A nanobody against a HicB family antitoxin

The starting design is a nanobody of 113 residues, modelled against the helices, strands and loops of a type II toxin-antitoxin system HicB family antitoxin from a Burkholderiales bacterium. All structures and binding effects here are computed, and none is measured.

Target: MERFEYAVKLATAEEGGFVVTCRDLPQLVTQGEDEADALKEAVDAMDEVFAAYMLQGMTFPAPTKAKRGERLVAPPAETVAKAALYVAMREAGITKVQLAKKLGVDEKEVRRLLDPHYGSKLPRIAQAIDALGHRLVIGLETA

Starting binder: DVQLQASGGGSVQAGGSLRLSCVASQNLSIFILMGWYRQVPGSQRERVALIRGERTKYAGSVEGRFTISRDNAKNSIYLQMNNLKPEDSAVYYCRALGPGRYWGQGTQVTVSS

The two are predicted to dock like this:
């Protein structure tokens, strides 16, 4: 089961608040006024990093286990779903044109499903994942 | 080493505008958190505006008056400061946070009544 959560480190900043970094996603750097704000900023920063990985054709690294004092963070659920589709396409070795043919839609519809800046409905993303021989699973875990 | 050069400070009357620029000596990832800070002598530095990718955040005291922007082709960030007030007078610094931490040299902004 693929997970789209990464451990982040919160370090106190000299000017107050916290700087947030992620060893698995070196591009992720942000900060907040307190821990709650810093974690909220981390979610937003991770959303942007995921967007860049998908737009640039990068491979998502395997998440490493959280070390003492680190926090697990994921981007918003829609971004996780699009990342799952992105990974499924890469594993299948299929192009956007080929996926569009499988779905019976225009290639631009597939581009929208993979566009992290377009809003997409979860059933549409799940349908595309199903067409690639994967199944989107949504779980509930205690925090 | 990455160098940050801030410019565009100066003196203006209250209600005026200034545009600060900060140029990096080399390309920085658009995911690096960059921003503007200011400091009045005897006080700690205050975060004024932050930018990461397309997302921006402002201190409450400047929201609606200041705009941060980034031009990745020029390795630069900017701070457009409108409707300036005497309390905006400070030395303004730019900063980049990434694998390394970088501060720019300060540029003085003085707003007279």
């Amino acid at each position: 089961m693929e997970r789209f959560e990464y451990a982040v480190k919160l370090a106190t900043a000299e000017e107050g608040g916290f700087v947030v970094t992620c060893r698995d996603l070196p591009q992720l750097v942000t900060q907040g006024e307190d821990e709650a704000d810093a974690l909220k900023e981390a979610v937003d920063a991770m959303d942007e990093v995921f967007a860049a990985y998908m737009l640039q054709g990068m491979t998502f690294p395997a998440p490493t286990k959280a070390k003492r004092g680190e926090r697990l963070v994921a981007p918003p659920a829609e971004t996780v779903a699009k990342a799952a589709l992105y990974v499924a396409m890469r594993e299948a070795g299929i192009t956007k044109v080929q996926l569009a043919k499988k779905l019976g839609v225009d290639e631009k519809e597939v581009r929208r499903l993979l566009d992290p800046h377009y809003g997409s409905k979860l059933p549409r993303i799940a349908q595309a994942i199903d067409a690639l021989g994967h199944r989107l699973v949504i779980g509930l875990e205690t925090a | 080493d990455v160098q940050l050069q801030a410019s565009g400070g100066g003196s203006v009357q209250a209600g005026g505008s200034l545009r600060l620029s900060c140029v990096a000596s080399q390309n920085l990832s658009i995911f690096i958190l960059m921003g503007w800070y200011r400091q009045v002598p005897g006080s700690q530095r205050e975060r004024v505006a932050l930018i990461r990718g397309e997302r921006t955040k402002y201190a409450g005291s400047v929201e609606g008056r200041f705009t941060i922007s980034r031009d990745n082709a020029k390795n630069s960030i900017y701070l457009q400061m409108n409707n300036l007030k005497p309390e905006d007078s400070a030395v303004y610094y730019c900063r980049a946070l990434g694998p390394g931490r970088y501060w720019g040299q300060g540029t003085q902004v003085t707003v007279s009544s």

Numbering runs sequentially along each chain, not by an antibody scheme. The binder's CDR2 faces an acidic helix: R52, R55 and K57 form salt bridges among the target's D37, E41 and D44. In CDR1, F31 rests against the target's Q27, V49 and A52, and L33 against T30 and Q31. In CDR3, L97 touches the target's V29 and R95 pairs with E15, while framework residues Y37 and R47 reach its E15, Q31 and E33. Each variant is built on and compared with the best design so far, called the template. Replacements are always in the binder.

The first variant, R55S, replaces an arginine that forms salt bridges with the target's E41 and D44. Checked in silico, it looks like a downgrade, and the template stays. The model cannot place this binder reliably. Serine is short and neutral, so it probably cannot engage those carboxylates.

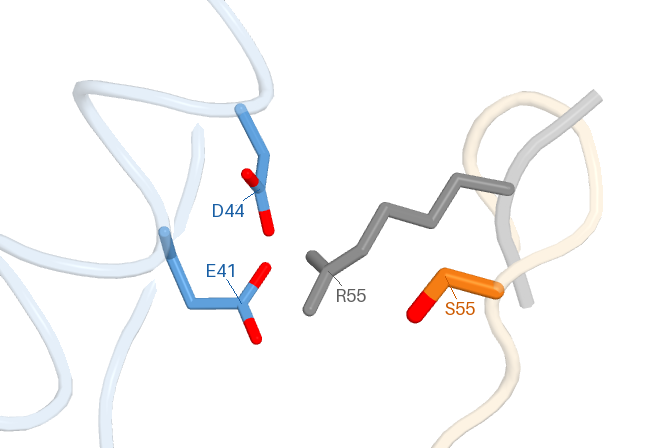
R55S beside the target's E41 and D44, with the old side chain gray, the new one orange and target residues blue. In every panel, a dashed line is a polar contact in that particular model; the description keeps to bonds found in a majority of the models.

G100S changes a CDR3 glycine with no lasting target contact. The interaction is predicted to be reinforced, and S100 joins the template. The serine also stays clear of the target. Elsewhere, binder R45 pairs with the target's E14, R47 replaces R95 as the partner of E15, and binder F31 leaves Q27. The effect seems indirect, perhaps through the shape of the loop.

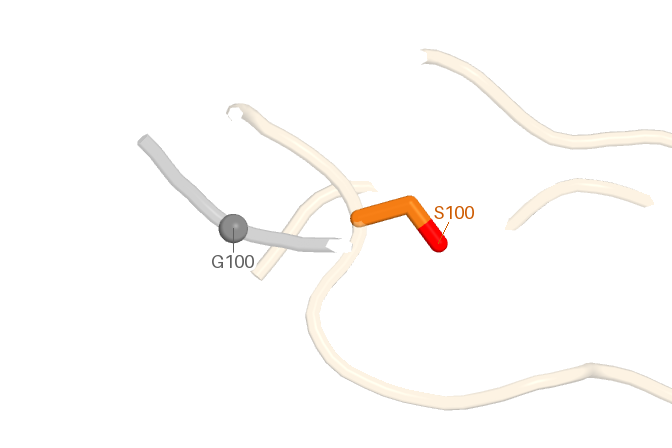
G100S, with no target residue close enough to be drawn.

K57R replaces the lysine paired with the target's D37 and E41. The computed verdict is improved binding, and R57 is carried forward. Arginine keeps both salt bridges and also lies against E41, although some contacts elsewhere are lost. Its broad, flat guanidinium group may cover this acidic patch better than lysine's small tip.

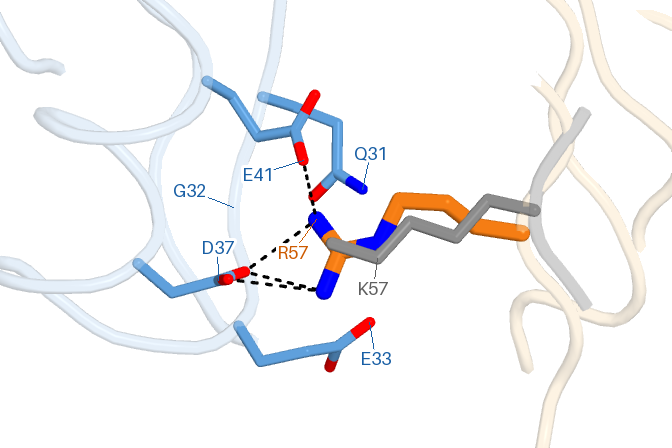
K57R with the target's Q31, G32, E33, D37 and E41.

G53L adds a side chain at a CDR2 position with no steady target contact. This is predicted to destabilize the complex, so the template stands. L53 touches the target's E48, but binder F31 loses E48, L33 loses Q31, and R55 shifts from E41 toward D47. In this setting, the added bulk seems to disturb its neighbours.

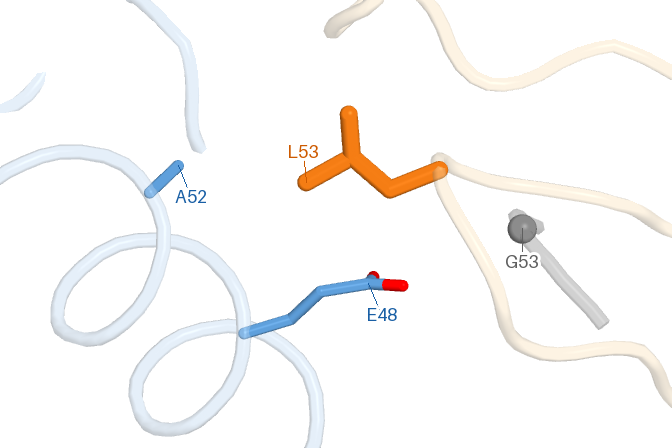
G53L near the target's E48 and A52.

The next variant combines F31L and R52L. In the template, F31 touches the target's E48 and A52, while R52 hydrogen bonds to T30, lies against A45 and pairs with E41, D44 and E48. In silico, affinity declines sharply, and neither replacement is kept. No dependable binding mode emerges. Losing a charge amid carboxylates is a plausible cause, but this variant cannot separate the two changes.

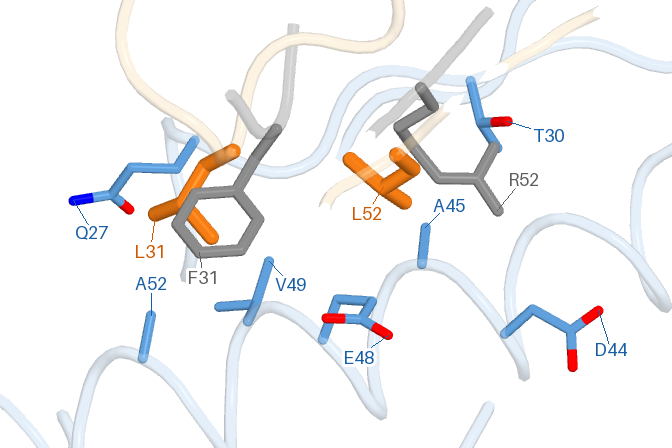
F31L and R52L with the target's Q27, T30, D44, A45, E48, V49 and A52.

L33M replaces the leucine resting on the target's T30 and Q31. The model expects binding to fall, and L33 stays. Methionine holds only T30, while binder R47 loses its hydrogen bond to Q31 and L97 leaves V19. Branched leucine probably fits this strand better than a slender, flexible chain.

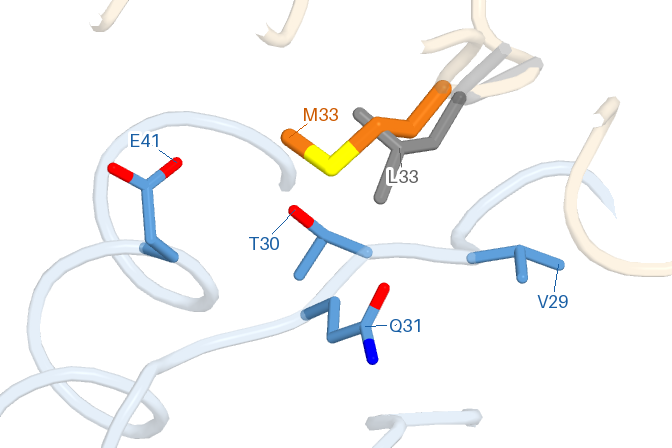
L33M with the target's V29, T30, Q31 and E41.

L97P changes the CDR3 leucine that now touches the target's V19 and Q31. It looks like a large downgrade in silico and is set aside. Proline keeps Q31 but loses V19, and new polar contacts elsewhere do not compensate. Its ring has less reach and restricts the backbone, either of which could matter.

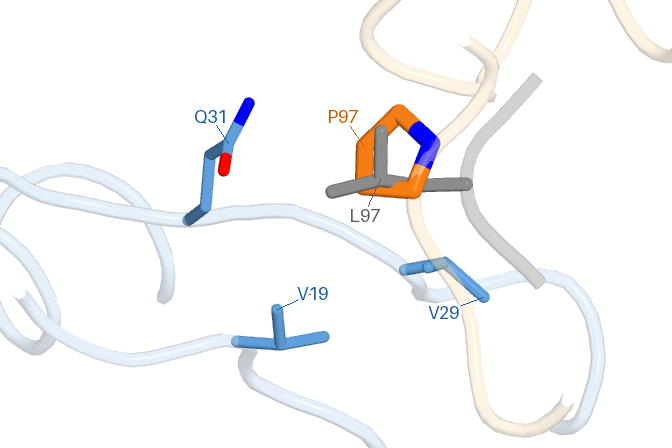
L97P with the target's V19, V29 and Q31.

R52N alone replaces the arginine linking the target's T30 to E41, D44 and E48. The modelled interaction is severely undermined, so R52 remains. The binder's placement becomes uncertain. Asparagine can form hydrogen bonds, but presumably lacks the length and charge this site needs.

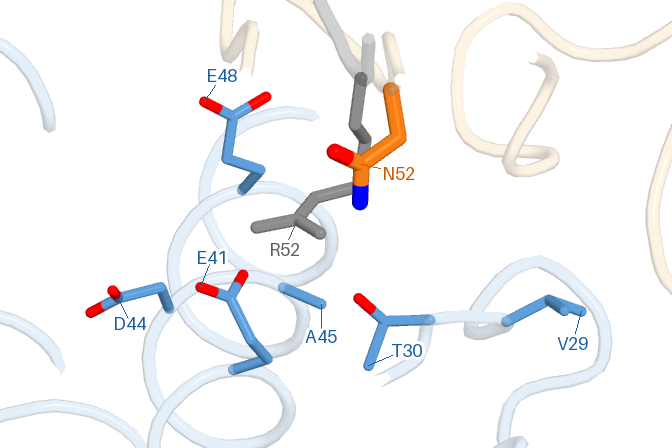
R52N with the target's V29, T30, E41, D44, A45 and E48.

R52K puts lysine in place of that same arginine among the target's acidic residues. The predicted verdict is much worse binding, and the template is unchanged. Again the model finds no convincing arrangement. Positive charge alone appears insufficient, probably because guanidinium can donate hydrogen bonds across a wider span than a single amino group.

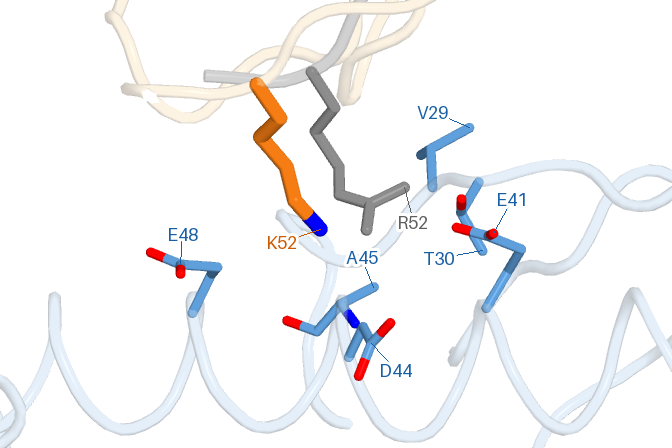
R52K with the target's V29, T30, E41, D44, A45 and E48.

R52V puts a small, branched side chain where arginine also lies against the target's A45 and E48. This is predicted to destabilize the complex greatly, and it is dropped. The docking is unreliable here too. Together, the variants at this position suggest a need for arginine's length, charge and shape at once.

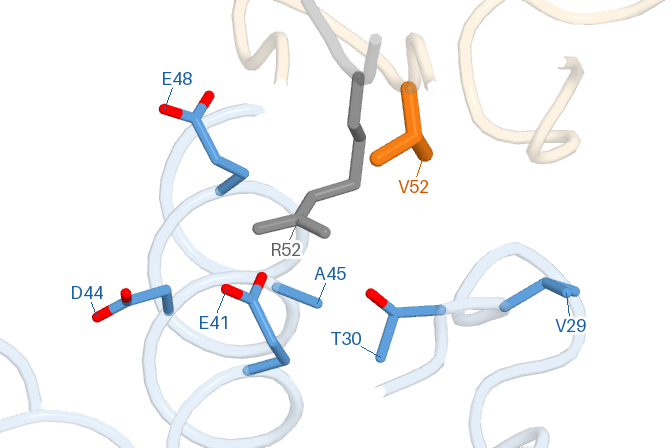
R52V with the target's V29, T30, E41, D44, A45 and E48.

R55H revisits the arginine paired with the target's E41 and D44. Computed affinity is on par with the template, which keeps R55. Histidine touches and hydrogen bonds to E41, while binder F31 gains Q27 and V49. These contacts may offset the lost salt bridges, so a full positive charge seems dispensable here.

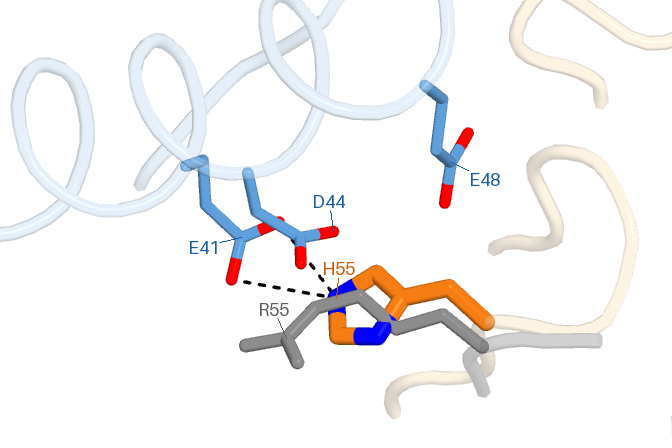
R55H with the target's E41, D44 and E48.

E54G and L97V come together. Binder E54 has no steady target contact, and L97 touches the target's V19 and Q31. The model expects binding to fall steeply, and neither is retained. It yields no trustworthy complex to inspect. Glycine could loosen CDR2 and valine could weaken CDR3 packing, but the pair alone cannot tell us which.

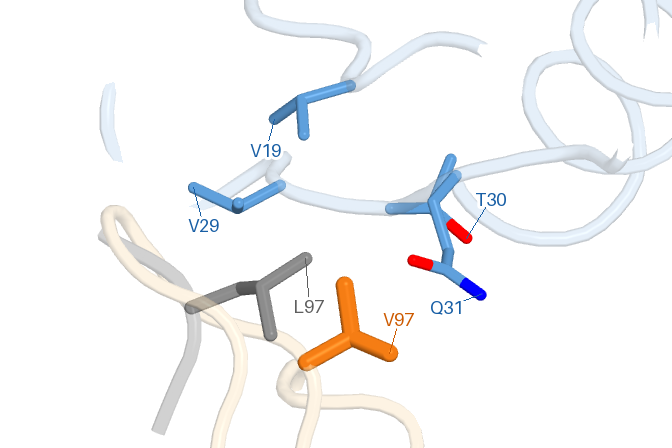
L97V, from the variant that also carries E54G, with the target's V19, V29, T30 and Q31.

R55N exchanges the arginine at the target's E41 and D44 for an amide. Checked in silico, it looks like a downgrade, and R55 stays. Asparagine makes only a hydrogen bond to D44. Comparing serine, asparagine and histidine suggests that this position needs a polar side chain large enough to engage the helix well.

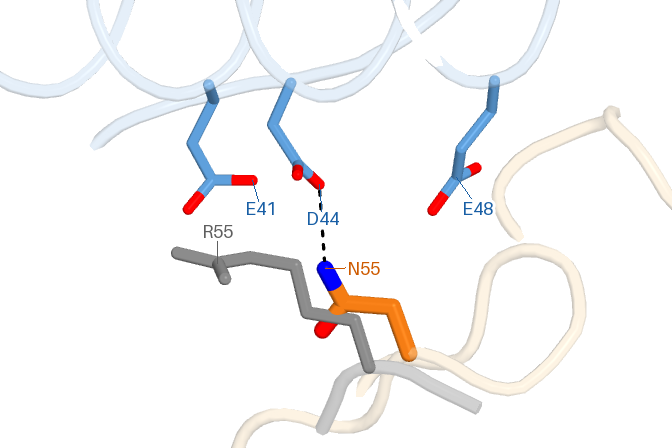
R55N with the target's E41, D44 and E48.

L97V by itself shortens the leucine touching the target's V19 and Q31. The interaction is predicted to be undermined, so L97 remains. Valine touches V29 instead, and binder Q44 loses its hydrogen bond to the target's E14 backbone. As with proline, reduced reach is a likely cause. The loss is smaller than with E54G included, suggesting that the glycine added harm.

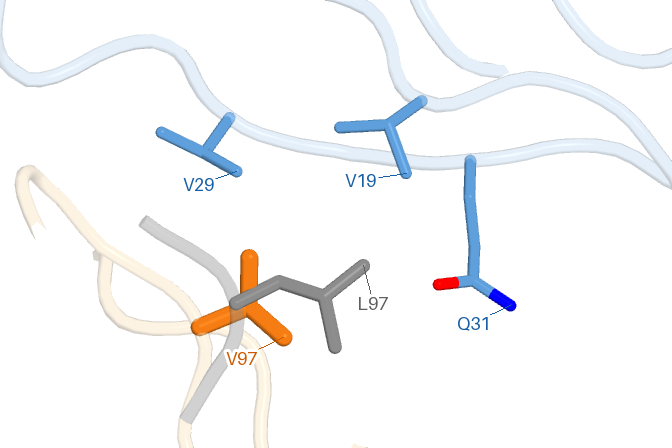
L97V with the target's V19, V29 and Q31.

I32G and G53L change CDR1 and CDR2 together, at positions with no lasting target contact. The computed verdict is greatly improved binding, and both enter the template. G32 only grazes the target's Q27 and V29. L53 lies against the target's E48, and the backbones of binder L53 and E54 both hydrogen bond to it. Binder F31 leaves E48 and A52, and R55 trades E41 for the D44 backbone. Since G53L alone was unfavorable, removing the isoleucine may let the loops settle differently around the leucine. I32G is not tested alone.

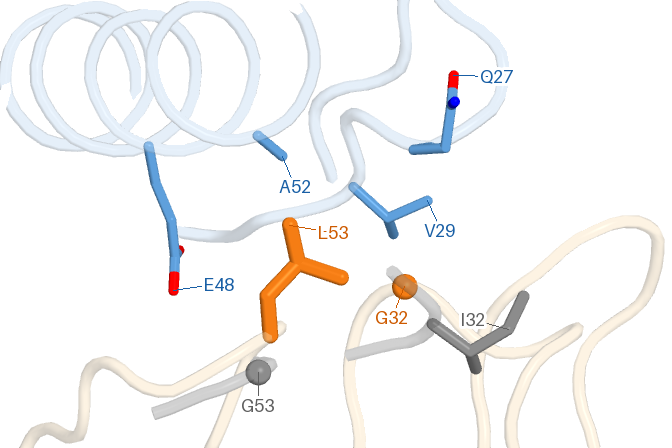
I32G and G53L with the target's Q27, V29, E48 and A52, the old binder laid onto the new pose.

E54W replaces a glutamate whose backbone now bonds to the target's E48, with their negative charges close together. This is predicted to stabilize the complex, and W54 is carried forward. Tryptophan keeps the backbone bond and spreads over the target's E48, A51, A52 and H117. It probably both relieves repulsion and covers the surface left open by the small alanines.

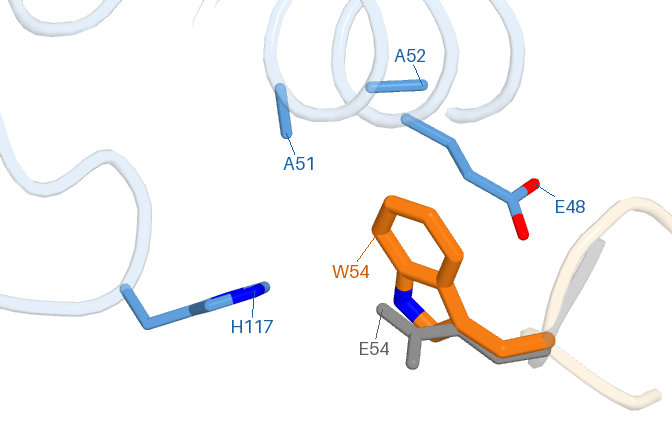
E54W with the target's E48, A51, A52 and H117.

W54Y and R57K replace the tryptophan covering that patch and the arginine paired with the target's D37 and E41. In silico, affinity declines sharply, and the template stands. Tyrosine retains only E48, and lysine only its salt bridge to E41. The smaller ring likely covers too little, and the earlier K57R result favors arginine, but their shares of the loss are unresolved.

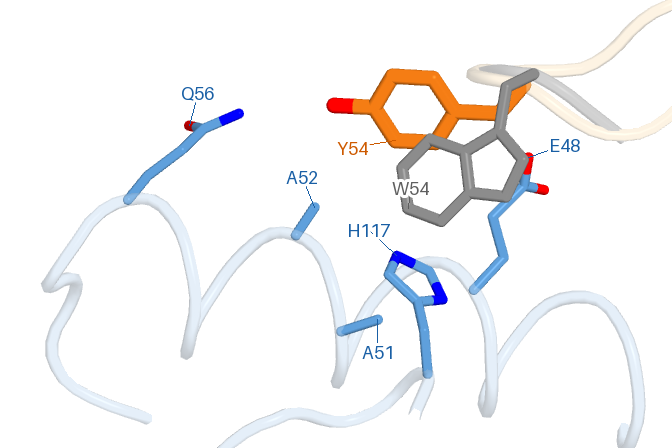
W54Y, from the variant that also carries R57K, with the target's E48, A51, A52, Q56 and H117.

The best design overall carries I32G, G53L, E54W, K57R and G100S. It is predicted to bind far better than the start, and the model is confident of its interface.

Final binder: DVQLQASGGGSVQAGGSLRLSCVASQNLSIFGLMGWYRQVPGSQRERVALIRLWRTRYAGSVEGRFTISRDNAKNSIYLQMNNLKPEDSAVYYCRALGPSRYWGQGTQVTVSS

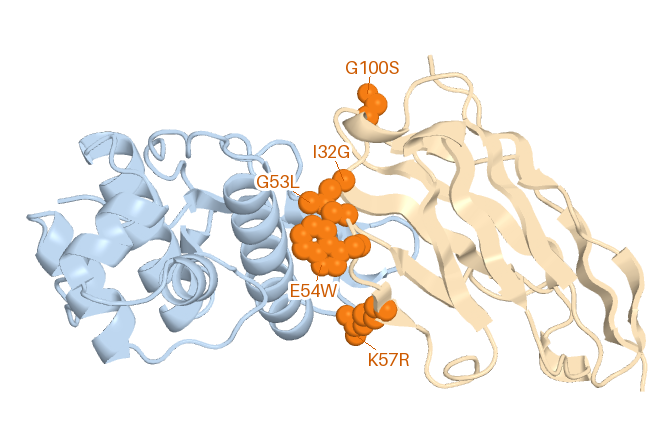
The final complex, with the target pale blue, the binder pale orange and side chains that differ from the start as orange spheres.

The predictions favor a binder whose CDR2 meets the target's acidic helix with arginines. Binder R52 is the least forgiving, linking the target's T30, E41, D44 and E48. R57 serves D37 and E41, and R55 ends up at D44 and D47, although histidine was tolerated there in an earlier template. Further along, they favor binder L53 together with G32, backbone hydrogen bonds to the target's E48, and a broad W54 ring over A51, A52 and H117.

Toward the target's strands, they favor leucine at binder positions 33 and 97, though L97 has no steady contact in the final model, and serine at 100 for an apparently indirect benefit. Binder Y37, R47 and R95 hold the target's E15, a role left untested by replacement. The predictions argue against replacing R52, even with lysine, against small polar residues at 55, against L53 while I32 remains, and against a negative side chain next to the target's E48.